User: How does a small helical binder grip a site where acidic and basic side chains lie among small nonpolar ones and exposed backbone? The target is a helix-turn-helix protein from Actinomycetes, and the design is a 63-residue minibinder.

Target: MTERIRPEVAVAVGRRIRALRSEAGLSVAQLGEASDVSRRMLTQIELGQANPSLGTVDRIASALGTTFAALVGLTGDGTAGSVGPVGSPHPPEGSPEGSPEGSPDGVLVWSTPAGSWGRLLTAVETDRHAVEMWRWHFVAGDSYRTSPDAGTPDTMVHVLRGRLRVRPVTEGVPVVEVQEPGTTRITDRSAYHLGAASAEADCMFVVMVPRGV

Starting binder: MKFPSYRAYYQYKLLKILVRNAAEADPRVAEFLKRPEYQELLERLLRGELSAYEVVAAVKERA

The predicted pose of the binder on its target:
């Protein structure tokens, strides 16, 4: 099981982290102090030489007063109608047709050799939150561990295909399974594992994460 | 100190670094950090109304 982001996303994020750190006048050591990430790890992340977890990137984003969605270029004010800060709404030429992995929008953030994946489709920012829309595909045997931020609203989940399993890390909190077509809210603030309770599961998530600004 | 979210925690940690840097450059900033006006700015940061950058800018302007 792994929660690490894809290498090409990691390279893009690392460049953006360095740019924001430099604009803020922070040394690598100072950003490491602010984000609870070691100097060595942060240097590797900025150079695109590490494969950090999404949680590690989120701590750095929080310290820089931004969000993961902003680091990957998917935020806007909603009035621009585009993917990214000022980008075109059109996908790059040559996007695969008909492939589940070939969706023309969003960023493929996480994937496994067995064929599971997580894609951040879009996000908007409010004064206090980034509202993120995700699509997840799980094959049996894979899982993704995530930790909600305290004080965030419930995560909204809609299961498109199969049966989704939400397994809390905390002992004594029951596993929740949601069969297609199904909608639920994840209300527990403890960490949990997402996975398939069937051969495959597809779902949509709407997540609110606090902004640092 | 108790924080309403981990994002507020990391913004507070960034603020501490930024104000330390500013106070080293300007002793008037160091004196301003003792004033209740700074505590009001800090509370706004913890509520997510201001970023650490906005607090530091306000401190530098008002010092």
């Amino acid at each position: 099981m792994t929660e690490r982001i894809r290498p090409e996303v990691a390279v893009a994020v690392g460049r953006r982290i360095r740019a924001l750190r430099s604009e803020a006048g922070l040394s690598v050591a100072q950003l490491g102090e602010a984000s609870d990430v070691s100097r060595r790890m942060l240097t590797q992340i900025e150079l695109g030489q590490a494969n950090p977890s999404l949680g590690t990137v989120d701590r750095i984003a929080s310290a820089l007063g931004t969000t993961f969605a902003a680091l990957v270029g998917l935020t806007g004010d909603g009035t621009a109608g585009s993917v990214g800060p000022v980008g075109s709404p059109h996908p790059p030429e040559g996007s695969p047709e008909g492939s589940p992995e070939g969706s023309p929008d969003g960023v493929l953030v996480w994937s496994t050799p067995a064929g599971s994946w997580g894609r951040l489709l879009t996000a908007v920012e409010t004064d206090r939150h980034a509202v993120e829309m995700w699509r997840w595909h799980f094959v049996a045997g894979d899982s993704y561990r995530t930790s909600p931020d305290a004080g965030t609203p419930d995560t909204m989940v809609h299961v498109l295909r199969g049966r989704l399993r939400v397994r809390p890390v905390t002992e004594g909190v029951p596993v929740v399974e949601v069969q297609e077509p199904g909608t639920t809210r994840i209300t527990d603030r403890s960490a949990y594992h997402l996975g398939a309770a069937s051969a495959e599961a597809d779902c949509m998530f709407v997540v609110m994460v606090p902004r640092g600004v | 100190m108790k924080f309403p979210s981990y994002r507020a925690y990391y913004q507070y940690k960034l603020l501490k670094i930024l104000v330390r840097n500013a106070a080293e450059a300007d002793p008037r900033v160091a004196e301003f950090l003792k004033r209740p006006e700074y505590q009001e700015l800090l509370e706004r940061l913890l509520r997510g109304e201001l970023s650490a950058y906005e607090v530091v800018a306000a401190v530098k302007e008002r010092a």

Advisor: It has to cover nonpolar surface while finding partners for the polar groups it buries. At the start, binder helix 1 lies across target residues including Gln30, Glu33, Ala34, Asp36, Ser62 and Ala63. All structures and binding effects here come from computer prediction, not measurement. Each candidate is compared with the baseline, the best design so far.

User: What happens with Tyr10 to Asn, in binder helix 1?

Advisor: Predicted binding is about the same, so the edit is not kept. Tyr10 rests against target Ser35, Asp36, Arg59, Ser62 and Ala63 and hydrogen-bonds to Asp36, whereas Asn finds no lasting partner. The binder shifts, and new contacts, such as its Leu18 against target Leu26, may offset the loss.

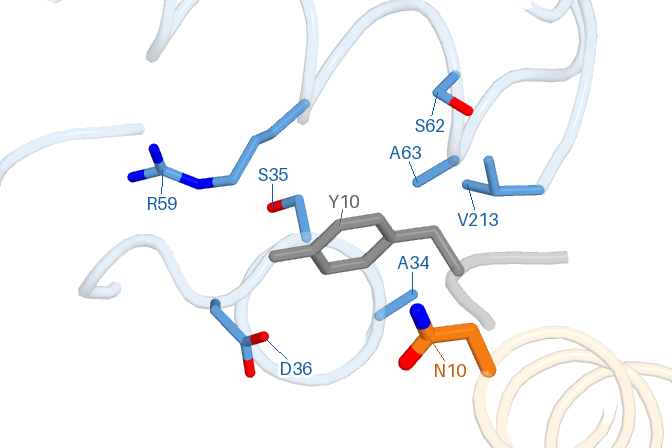
Tyr10 to Asn, with the old side chain gray, the new one orange, and target residues including Asp36, Ser62 and Ala63 blue. Here and below, any dashes link polar atoms that lie close in one sampled model; the discussion ignores those that don't recur across predictions.

User: And Lys13 to Ala, on the same helix?

Advisor: That is expected to hurt, and Lys stays. It forms a salt bridge with target Asp36, hydrogen-bonds to the Glu33 backbone and lies against Ala34. The Ala candidate cannot be placed reliably, plausibly because a methyl group has neither the reach nor the charge for that role.

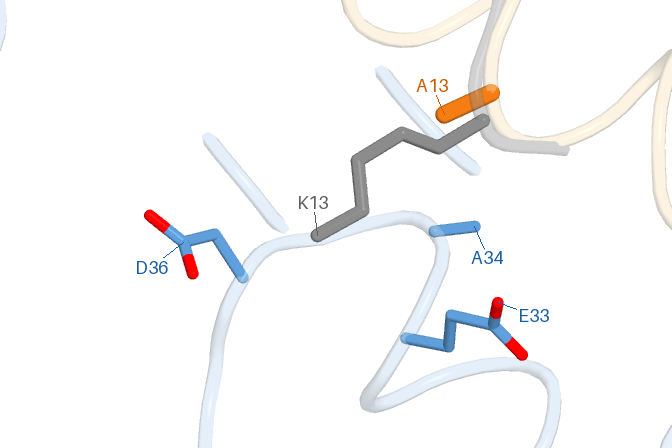
Lys13 to Ala, with target Glu33, Ala34 and Asp36.

User: What about Leu45 to Phe, in helix 3?

Advisor: This candidate is predicted to bind far better and becomes the baseline. Leu makes no consistent target contact, but the larger ring reaches Val213, the target's terminal residue. Binder Ala8 also meets Val213, and binder Tyr53 gains a hydrogen bond to the target Leu64 backbone. Added nonpolar packing probably outweighs the hydrogen bonds lost from binder Tyr10 and Gln11.

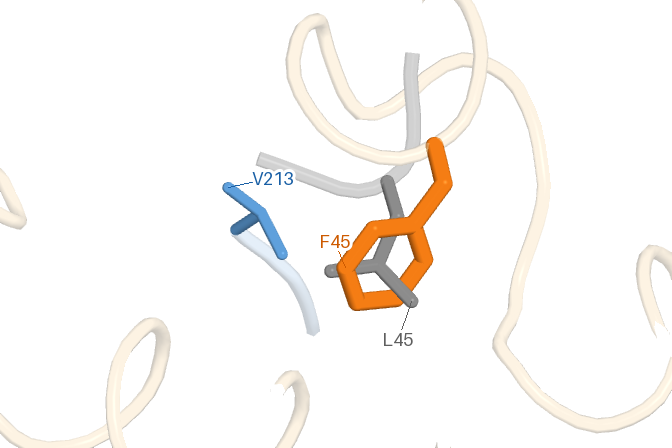
Leu45 to Phe, with target Val213.

User: How does Ile17 to Asn fare in helix 1?

Advisor: It is predicted to destabilize the complex greatly and is dropped. Ile covers target Gln30, Glu33 and Ala34, while the Asn candidate has no dependable bound position. A polar amide is probably a poor cover for the alanine methyl and the carbon stems of its neighbours.

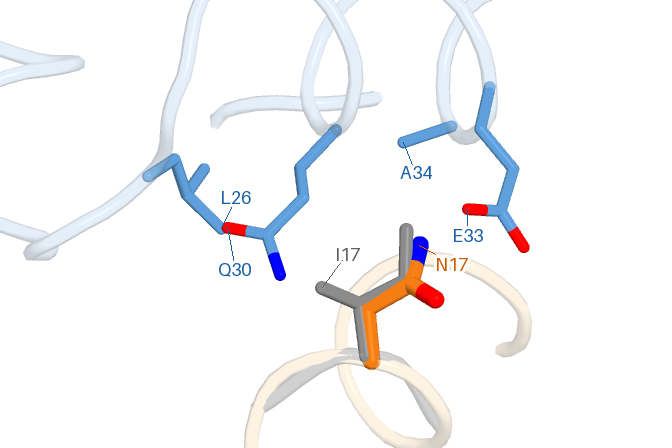
Ile17 to Asn, laid onto the baseline's pose, with target Leu26, Gln30, Glu33 and Ala34.

User: What does Tyr53 to Glu do in helix 4?

Advisor: Predicted binding is weaker, so Tyr remains. It sits against target Ala24 and Leu64 and hydrogen-bonds to the Leu64 backbone. Glu holds none of these contacts, likely because a carboxylate suits neither nonpolar side chains nor a backbone carbonyl.

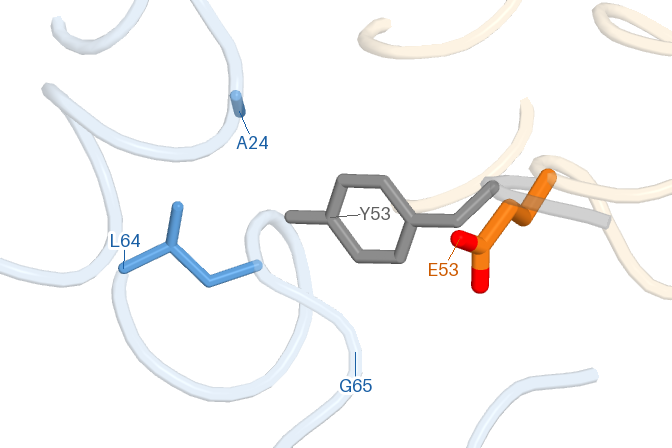
Tyr53 to Glu, with target Ala24, Leu64 and Gly65.

User: And Tyr10 to Asn with Phe45 present?

Advisor: Now the edit is expected to help, and it joins the baseline. Tyr10 has already lost its hydrogen bond to target Asp36 in this background. Asn keeps contact with target Ser62 and Ala63 and hydrogen-bonds to Ser62 and the Arg59 backbone. A smaller residue may fit this pose better, so an edit's value can depend on the rest of the binder.

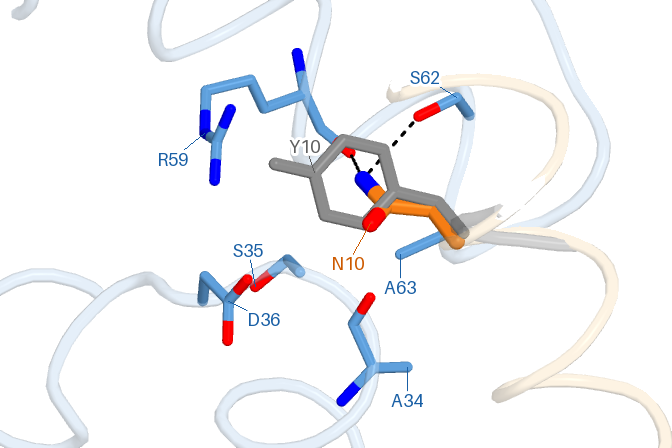
Tyr10 to Asn, with target Asp36, Arg59, Ser62 and Ala63.

User: What about Pro4 to Lys, in the loop before helix 1?

Advisor: The candidate is expected to be a stronger binder, and Lys4 is carried forward. Both residues only graze target Ala150, so the contacts do not explain the gain. A freer backbone or attraction toward target Asp149 is possible.

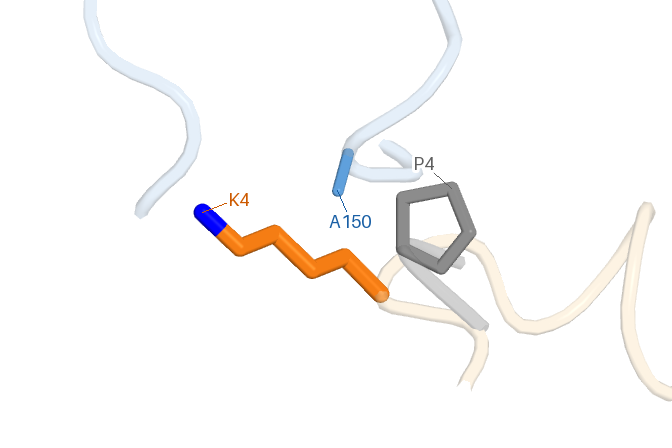
Pro4 to Lys, with target Ala150.

User: How does Ile17 to Asn do on this baseline?

Advisor: It is predicted to bind far worse, and Ile stays. Asn touches target Gln30 and hydrogen-bonds to its backbone, but gives up Glu33 and Ala34. Binder Arg20 also loses its salt bridge to Glu33. The new hydrogen bond appears to be poor compensation for nonpolar coverage.

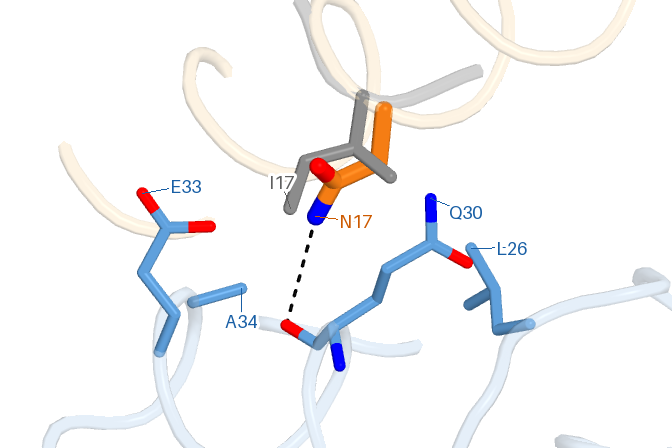
Ile17 to Asn, with target Leu26, Gln30, Glu33 and Ala34.

User: And Phe45 to Gln?

Advisor: That is expected to hurt, so the baseline keeps Phe. Gln does not stay against target Val213, and binder Ala8 loses it too. Since Leu also misses this contact, the broad ring seems to matter beyond simply being nonpolar.

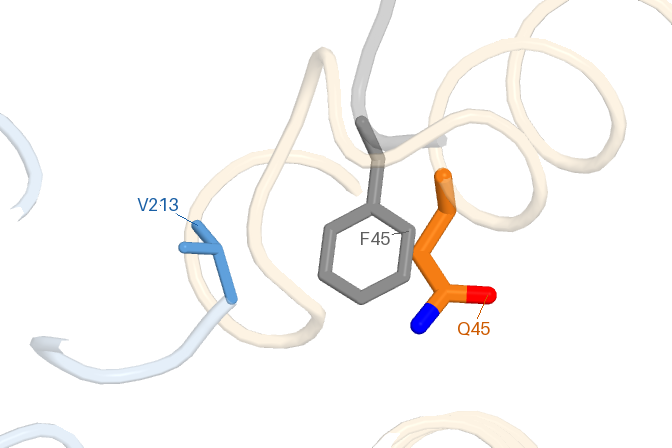
Phe45 to Gln, with target Val213.

User: What happens with Lys13 to Arg?

Advisor: Predicted binding hardly changes, and Lys is retained. Arg reproduces the salt bridge to target Asp36, the packing on Ala34 and the hydrogen bonds to the Glu33 and Ala34 backbone. Either long, positive side chain appears to serve.

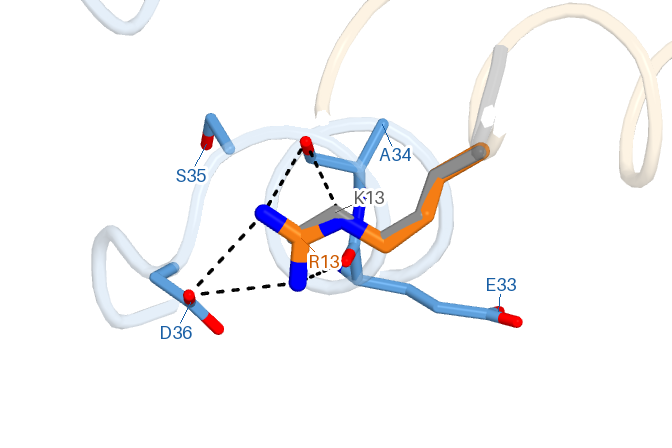
Lys13 to Arg, with target Glu33, Ala34 and Asp36.

User: What about Arg7 to Ser, early in helix 1?

Advisor: This is expected to be a much weaker binder and is set aside. Arg pairs with target Asp58 and lies along Ser62, Asp149, Val209 and Pro210, while Ser only brushes Ala150. Binder Tyr6 also loses its hydrogen bonds to Asp58 and Asp149. Arg's length and charge probably anchor this end of the helix.

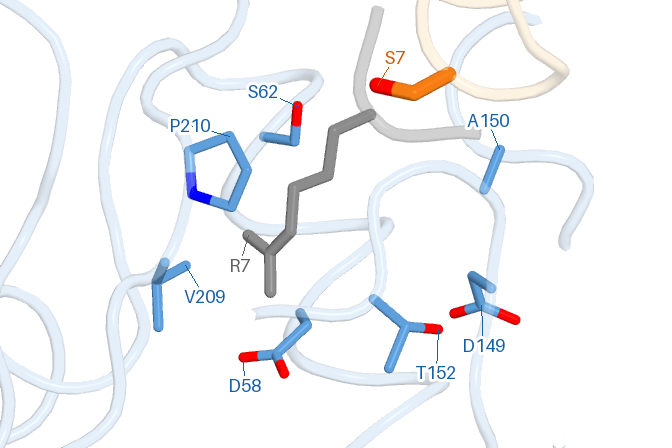
Arg7 to Ser, with target Asp58, Ser62, Asp149, Val209 and Pro210.

User: And Asn21 to Asp, farther along that helix?

Advisor: Predicted binding is far weaker, so Asn stays. Both hydrogen-bond to target Gln30, so that contact does not explain the drop. The added negative charge may be unwelcome near target Glu33, and several distant contacts, including binder Ser5 with target Asp149, disappear.

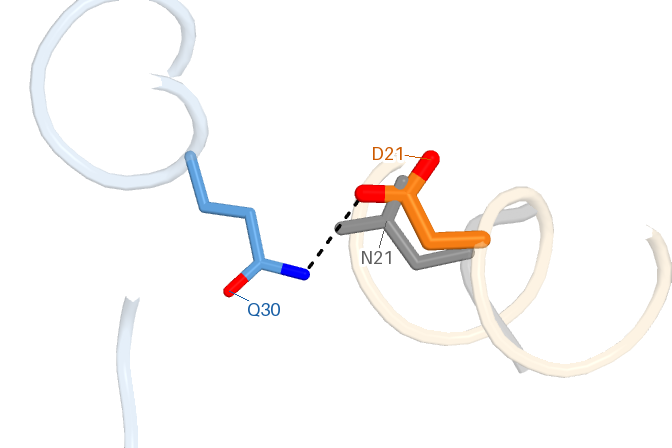
Asn21 to Asp, with the old binder laid onto the new pose and target Gln30 shown.

User: How does Asn10 to Ala compare?

Advisor: It is expected to bind about equally well, and Asn remains. Ala still contacts target Ser62 and Ala63 without Asn's hydrogen bonds, while binder Tyr6 switches from target Asp58 to Ser35 and Asp36. This suggests that small size matters more here than hydrogen bonding, though the rearrangement may compensate.

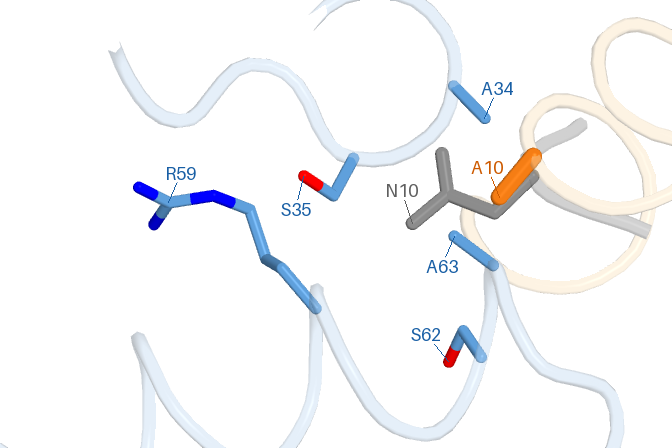
Asn10 to Ala, with target Arg59, Ser62 and Ala63.

User: What does Leu46 to Lys do in helix 3?

Advisor: It is predicted to destabilize the complex severely and is not adopted. Leu only skims target Val213, and Lys has no regular partner, a difference too small to explain the result. Binder Ser5 and Arg7 lose contact with target Asp149, so Leu may support the binder's own packing and position helix 1.

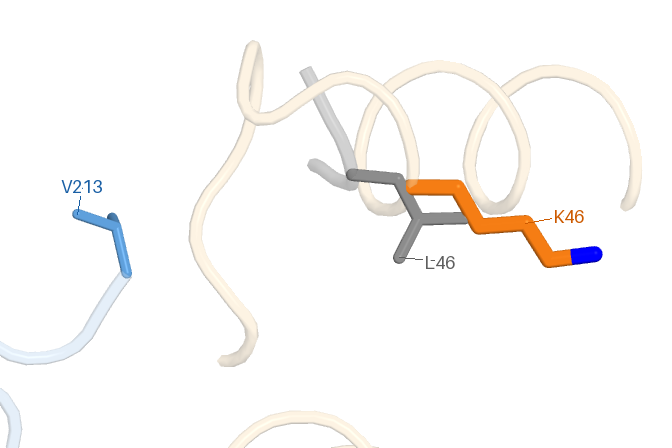
Leu46 to Lys, with target Val213.

User: And Lys13 to Val?

Advisor: The candidate is predicted to bind worse, leaving the baseline unchanged. Val touches target Glu33 and Ala34 but cannot form the backbone hydrogen bonds or the Asp36 salt bridge. Taken with Ala and Arg, this points to a need for positive charge on a long side chain.

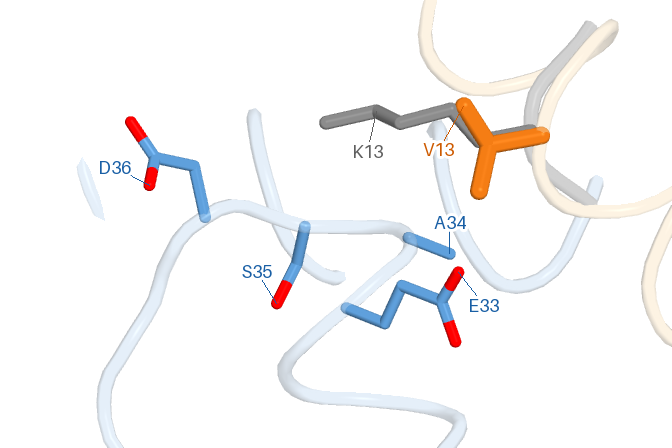
Lys13 to Val, with target Glu33, Ala34 and Asp36.

User: What about Tyr53 to Met?

Advisor: That edit is expected to hurt, and Tyr is kept. Although nonpolar, Met does not settle against target Ala24 or Leu64 and cannot replace the hydrogen bond to the Leu64 backbone. With Glu also losing these contacts, the ring, the hydroxyl or both seem important.

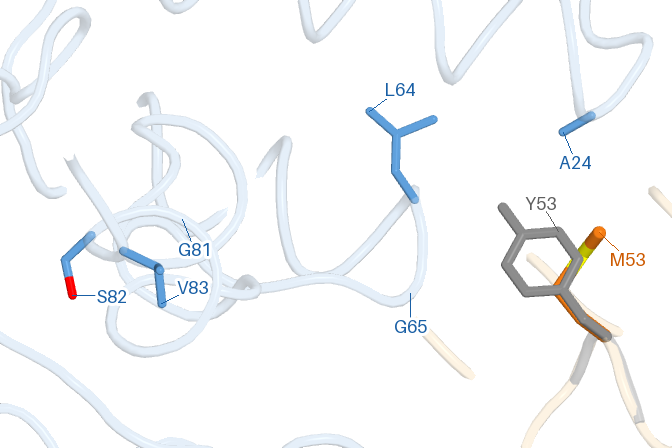
Tyr53 to Met, with target Ala24, Leu64 and Gly65.

User: Which design comes out best, and what does this target want?

Advisor: The best carries Leu45 to Phe, Tyr10 to Asn and Pro4 to Lys. It is predicted to bind far better than the starting design, with a confidently modelled interface.

Final binder: MKFKSYRAYNQYKLLKILVRNAAEADPRVAEFLKRPEYQELLERFLRGELSAYEVVAAVKERA

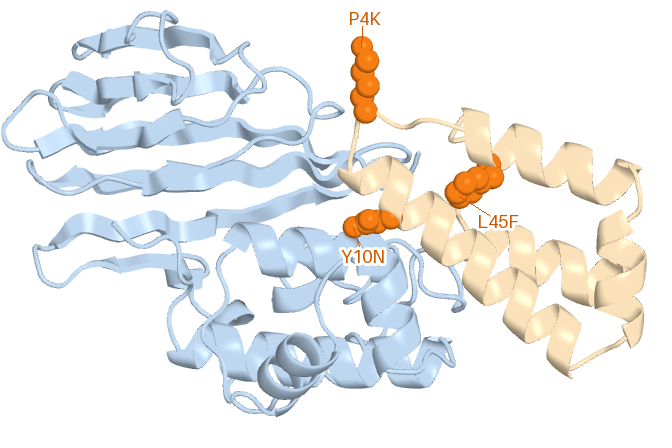
The final complex, with the target pale blue, the binder pale orange and side chains that differ from the start as orange spheres.

The predictions favor an interface carried by binder helix 1, with Arg7 reaching target Asp58, Lys or Arg at 13 meeting target Asp36, nonpolar Ile17 covering target Ala34, and neutral Asn21 beside target Gln30. Outside that helix, they favor aromatic side chains: Phe45 against target Val213, and Tyr53 against target Ala24 and Leu64. With Phe45 present, position 10 does well with a small residue, Asn or Ala. Lys4 and Leu46 are also preferred, for reasons their target contacts leave unclear.

The changes to avoid, by these predictions, are short uncharged side chains at 7 or 13, a polar amide at 17, negative charge at 21, Lys at 46, and loss of the rings at 45 or 53.